Biochemist: The target is a phage holin of the lambda family.

Target sequence: MKHMNNTPDLWDQILSYLYQYKDQGVFAALAGLVAGLRGMYNGGGWKKTLLDAVLCAVLGWFAKDLLAFMGLNPDLAYITSVMIGYWGVEKVSGMIKGKAGVNNE

Starting minibinder sequence: PSPEEVQLVANVAYNVDIFERIVLGLEGLVAAPPDIGPEERKDMEETIADGKDAVLALNILARLARARLAAEAQ

Predicted complex (target, then binder):
Amino acid sequence: MKHMNNTPDLWDQILSYLYQYKDQGVFAALAGLVAGLRGMYNGGGWKKTLLDAVLCAVLGWFAKDLLAFMGLNPDLAYITSVMIGYWGVEKVSGMIKGKAGVNNE
Amino acid sequence: PSPEEVQLVANVAYNVDIFERIVLGLEGLVAAPPDIGPEERKDMEETIADGKDAVLALNILARLARARLAAEAQ
Repeated sequence: MKHMNNTPDLWDQILSYLYQYKDQGVFAALAGLVAGLRGMYNGGGWKKTLLDAVLCAVLGWFAKDLLAFMGLNPDLAYITSVMIGYWGVEKVSGMIKGKAGVNNE
Repeated sequence: PSPEEVQLVANVAYNVDIFERIVLGLEGLVAAPPDIGPEERKDMEETIADGKDAVLALNILARLARARLAAEAQ
């Protein structure tokens, strides 16, 4: 018992903060897992699949902020995370460009 | 400009910067001499290129967000 003390209120505040990151971790995990399954379905190498999954997971981590910025419901983050993993980074970047890119020219 | 809008735009810009740095870091790992075959290296480089394209798209979106916020402040 190297860490048990009688300071629960302070650690409750810290745990509440970590709970916020847990939500982002779930979105990242969903995007990464779906991307990994997609990579295994396509028969790519395990290293490419891992790389793709990492990129999709990072995008999933930010999905809530991106949805809020775009004026969309942040509760859609679960669906958006799955879609990021299913579509992959290439298709997601194309959709972002389509949403913004007509006005970039 | 409202502090909430400023914070949201700053969060998006920060997230895009982090994603870019991750893509560049992974590019460096792929370029380092790990023992990977030429076919697997090509596949990983294509994934990195897709990541760089997403960085470009996200930077464009972030730039539009900053321009919209600046227009609202005037």

All the structures and outcomes we discuss are computed predictions, not experimental measurements.

The first variant is A62I, at a binder alanine in helix 2 with no steady hold on the target. How does it fare?

Structural biologist: It scores far above the starting design and becomes the parent, the design that mutations are added to and compared with. The isoleucine rests against target F69, probably covering aromatic surface that alanine is too short to reach.

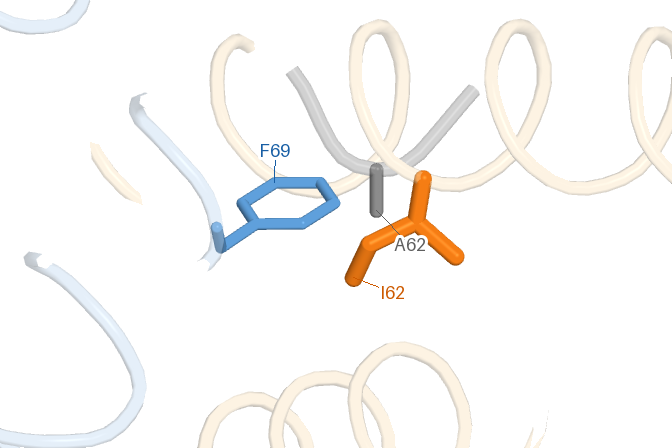
A62I beside target F69, with the old side chain gray, the new one orange and the target blue. Throughout, dashed lines are the polar contacts of just the one model drawn; only those that persist from model to model count as bonds in the text.

Biochemist: In helix 1, binder V12 lies against target D65 and F69. What does V12G do?

Structural biologist: It scores far below the parent. Glycine only grazes F69. Removing the side chain likely leaves a hollow, and glycine's flexibility may also destabilize the helix.

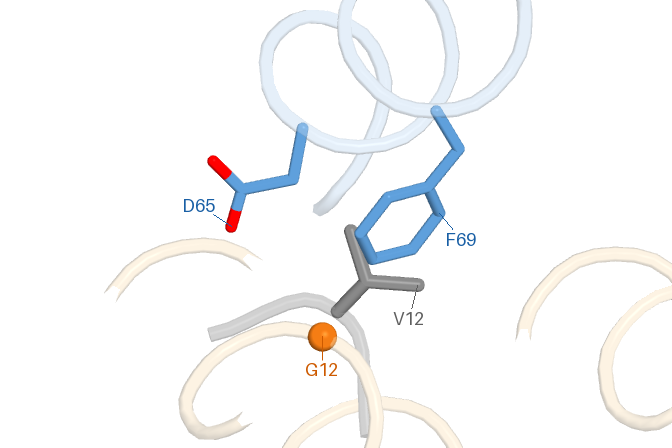
V12G with target D65 and F69.

Biochemist: Binder A65 also touches target F69. What about A65L?

Structural biologist: That scores below the parent. Leucine still meets F69 but finds no new partner. The larger side chain may crowd the site, though the contacts don't establish that.

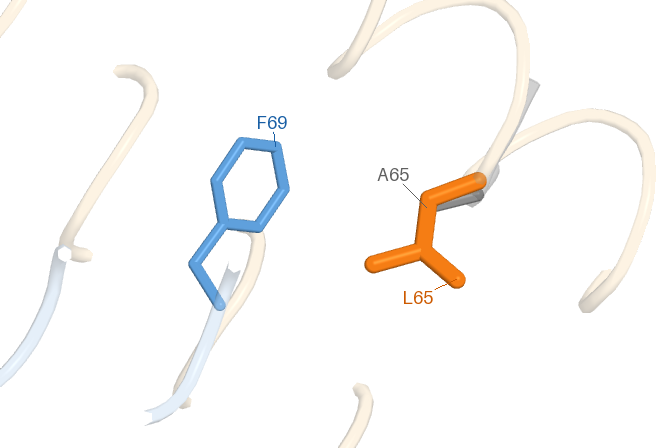
A65L next to target F69.

Biochemist: Next are N15M and F19Y together, in helix 1. Binder N15 touches target F62, while F19 sits against target L55, V58 and L59.

Structural biologist: The pair scores far below the parent. Methionine keeps F62 and reaches target L66, and tyrosine has the same neighbors as phenylalanine. Burying a hydroxyl among nonpolar side chains could be costly, but the two mutations' effects can't be separated.

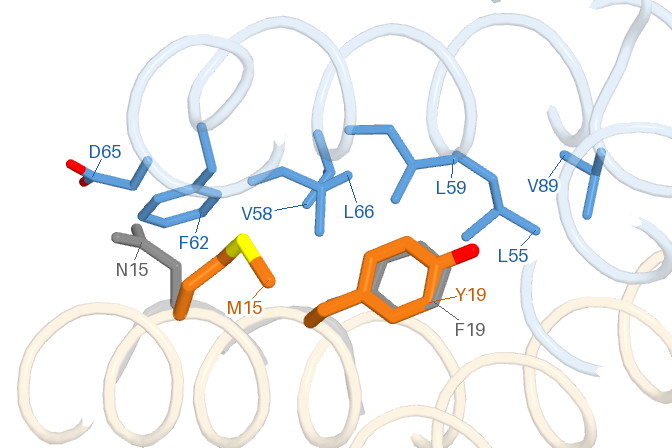
N15M and F19Y with target residues including L55, V58, L59, F62 and L66.

Biochemist: In helix 2, binder L61 nestles among target F69, M70, K99 and A100. How does L61Y compare?

Structural biologist: It scores below the parent. Tyrosine touches the same residues, so the difference may lie in fitting a rigid ring with a polar tip into the space leucine occupies.

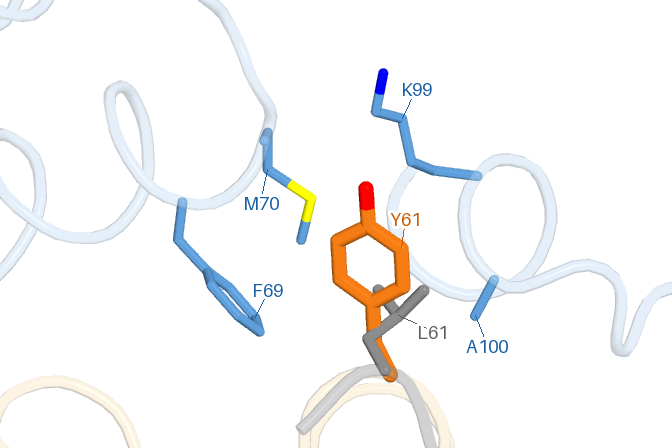
L61Y among target F69, M70, K99 and A100.

Biochemist: And L64R, a turn further along? In the parent, that leucine makes no lasting contact with the target.

Structural biologist: This variant scores above the parent and replaces it, so we now carry A62I and L64R. Arginine hydrogen-bonds to the backbone of target A100. Its length and polar end plausibly secure this edge of the interface in a way leucine cannot.

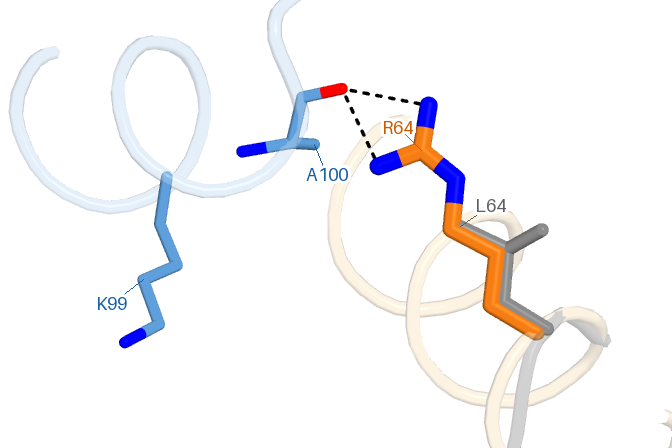
L64R near target K99 and A100.

Biochemist: What about N15T with E40M? Binder N15 touches target F62. Binder E40, early in helix 2, lies against target G45, K47 and K48 and hydrogen-bonds to the backbone of W46, K47 and K48.

Structural biologist: Together they score far below the parent. Threonine still touches F62, but methionine keeps only K48 and loses the hydrogen bonds. That loss is a plausible cause, although threonine is also a poor helix former and may share the blame.

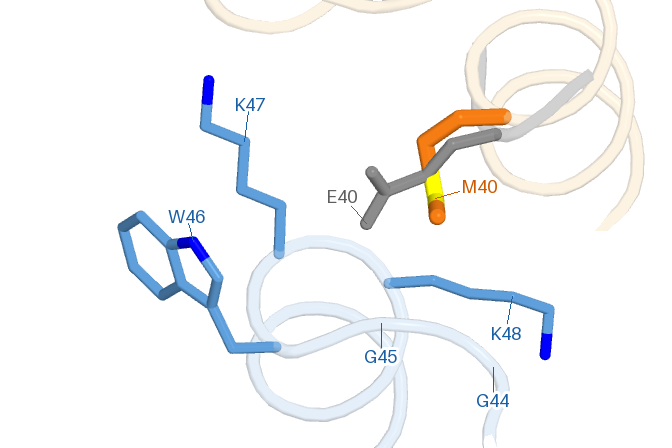
E40M beside the target stretch from G44 to K48.

Biochemist: Binder I22, in helix 1, leans on target V58. What happens with I22T?

Structural biologist: It scores about level with the parent, which stays as it is. Threonine merely brushes target V54, L55 and V58, suggesting that close packing here contributes little.

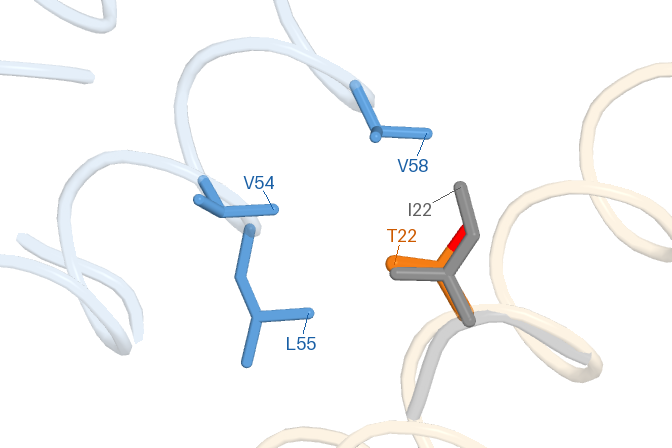
I22T with target V54, L55 and V58.

Biochemist: Now A54L with L61D. Binder A54, in helix 2, touches target S93 and hydrogen-bonds to it through the backbone. L61 has its neighbors on the target, F69, M70, K99 and A100.

Structural biologist: The combination scores below the parent. L54 keeps the S93 interactions and adds target L59, V92 and I96. D61 retains F69 and A100 and forms a salt bridge with K99, but loses M70. A charge in that largely nonpolar site may outweigh any added packing, though this pair alone can't show it.

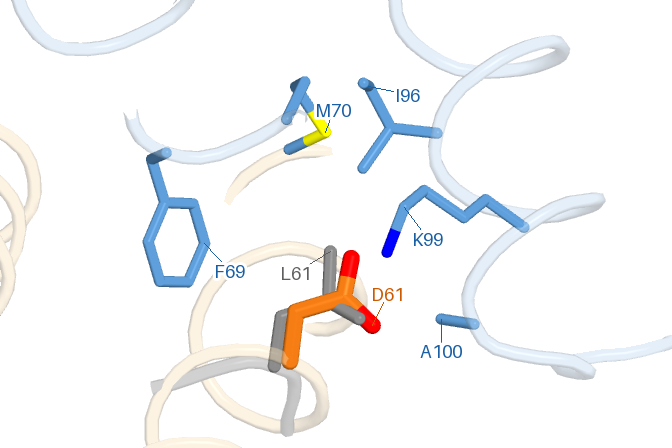
L61D among target F69, M70, I96, K99 and A100.

Biochemist: Late in helix 1, binder L26 contacts target L51 and L55. How does L26M do?

Structural biologist: It scores much the same as the parent and isn't kept. Methionine holds both leucines and adds target V54, while binder E40 loses some bonding to the target backbone. Either nonpolar side chain seems adequate.

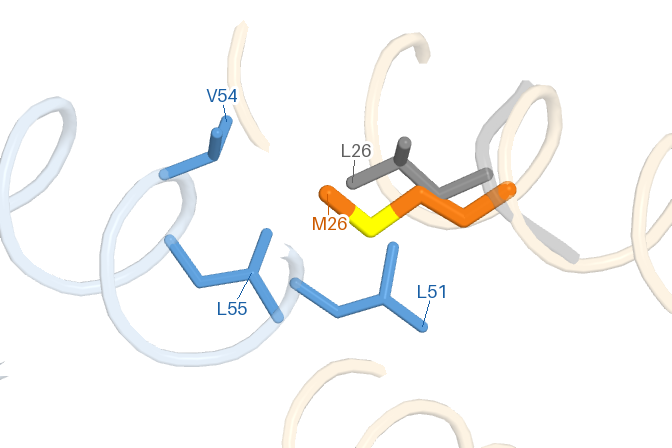
L26M against target L51, V54 and L55.

Biochemist: What if L61R replaces the leucine between target F69, M70, K99 and A100?

Structural biologist: It scores below the parent. Arginine keeps F69 and M70 and hydrogen-bonds to the backbone of target I96, but gives up K99 and A100. Taken with the tyrosine and aspartate variants, this suggests the site prefers a moderately sized, fully nonpolar residue.

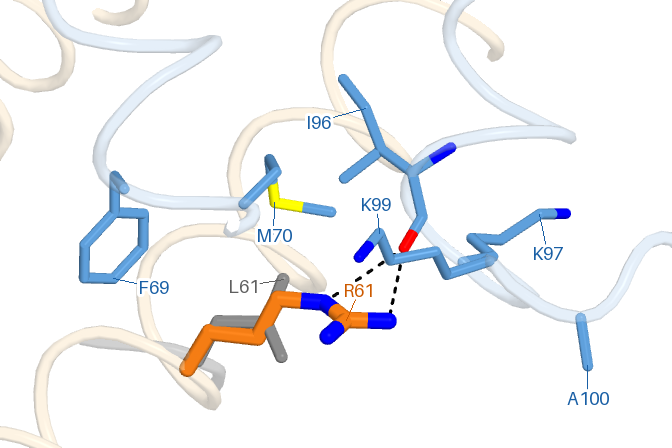
L61R with target F69, M70, I96, K97, K99 and A100.

Biochemist: Binder A57, in helix 2, faces target I96 and K97. What does A57Q bring?

Structural biologist: The variant scores below the parent. Glutamine touches the same residues, but binder D53 loses its salt bridge with K97. The longer side chain may get in the way of that pairing.

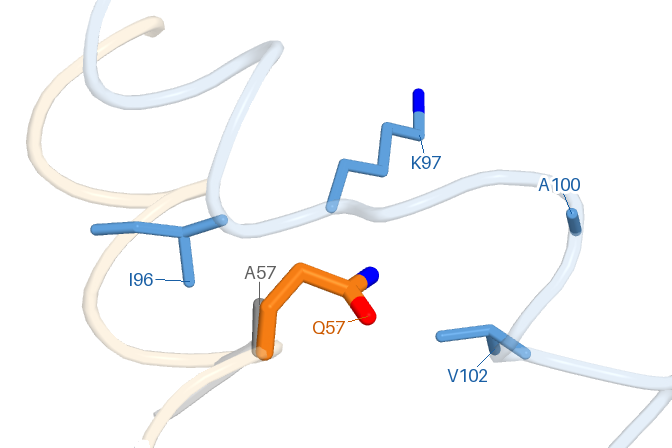
A57Q near target I96, K97, A100 and V102.

Biochemist: Then V23M with I62A? Binder V23, in helix 1, touches target L55, and I62 rests on target F69.

Structural biologist: These score below the parent. Methionine maintains the L55 contact, whereas alanine hardly reaches F69, and binder F19 loses touch with L55. Given what A62I does alone, reversing it is the likely cost. The effect of V23M itself is unresolved.

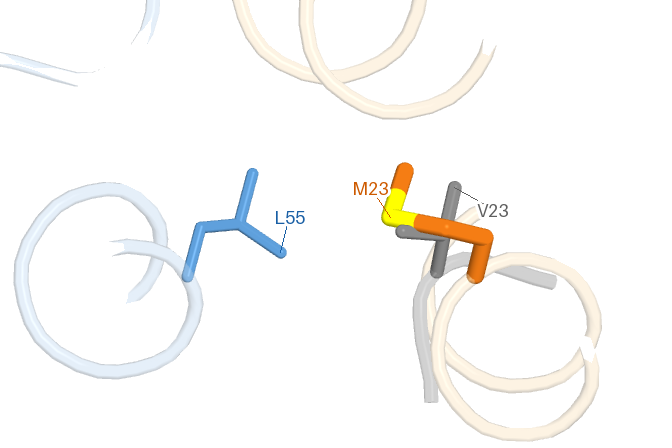
V23M beside target L55.

Biochemist: How about P33D with A54L? Binder P33, in the loop between the helices, has no consistent target contact, and A54 touches and hydrogen-bonds to target S93.

Structural biologist: This scores above the parent, and both mutations are carried forward. D33 forms a salt bridge with target K47. L54 again keeps S93 and extends to target L59, V92 and I96. Charge pairing and fuller nonpolar packing could each help, and neither is isolated. The result also points to L61D as the probable liability in the earlier pairing with A54L.

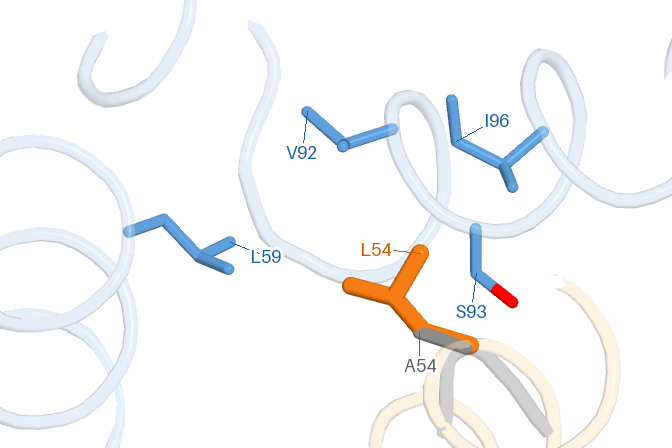
A54L among target L59, V92, S93 and I96.

Biochemist: What about E40D with M44D, both in helix 2? In this parent, E40 touches target G45 and K48 and hydrogen-bonds to the backbone of K47 and K48. M44 lies along target K47, K48 and L51.

Structural biologist: The pair scores below the parent. D40 has no stable target contact, perhaps because aspartate is one carbon shorter. D44 still touches K47 and L51 and hydrogen-bonds to the K48 backbone, but offers less nonpolar surface. Either could be responsible, and negative charge near these lysines is apparently not enough.

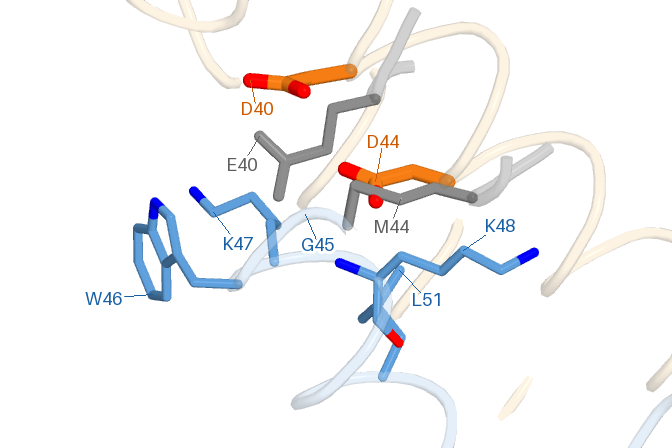
E40D and M44D with target G45, W46, K47, K48 and L51.

Biochemist: And I22R, at the binder isoleucine that leans on target V58?

Structural biologist: It scores roughly even with the parent, so isoleucine stays. Arginine only skims target L55 and V58. As with threonine, the position seems tolerant, possibly because a polar group can turn toward solvent.

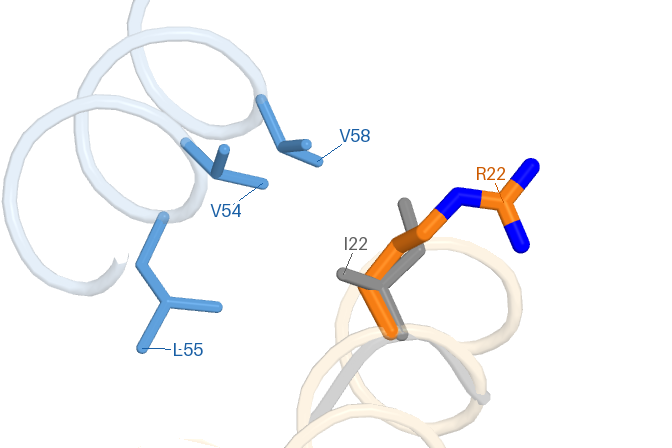
I22R near target V54, L55 and V58.

Biochemist: Which design comes out best overall?

Structural biologist: The one carrying P33D, A54L, A62I and L64R. It scores far above the start, and its interface is predicted with confidence.

Its sequence: PSPEEVQLVANVAYNVDIFERIVLGLEGLVAADPDIGPEERKDMEETIADGKDLVLALNILIRRARARLAAEAQ

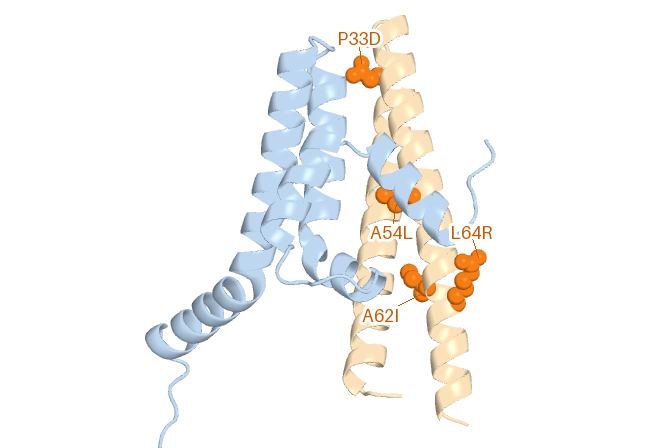
The whole final complex, with the target pale blue, the binder pale orange and side chains that differ from the start as orange spheres.

Biochemist: So what does this target want from a binder?

Structural biologist: The predictions favor a closely fitted nonpolar core. The clearest evidence surrounds target F69, where the binder does best with valine at 12, leucine at 61, isoleucine at 62 and a small alanine at 65. Binder F19 covers target L55, V58 and L59, L54 reaches target V92 and I96, N15 meets target F62, and M44 lies on target L51, although support for those choices comes only from paired mutations.

At the edges, they favor polar side chains that reach a partner. Binder R64 bonds to the backbone of target A100. With less certain individual contributions, binder E40 bonds to the backbone of target K47 and K48, while binder D33 and D53 pair with target K47 and K97, respectively. Binder position 22 tolerates polar replacements, and 26 accepts methionine.

The predictions argue against glycine at 12, alanine at 62, extra bulk at 57 or 65, and tyrosine or a charge at 61. More tentatively, they discourage replacing E40 with anything too short or too nonpolar to hydrogen-bond to the target backbone.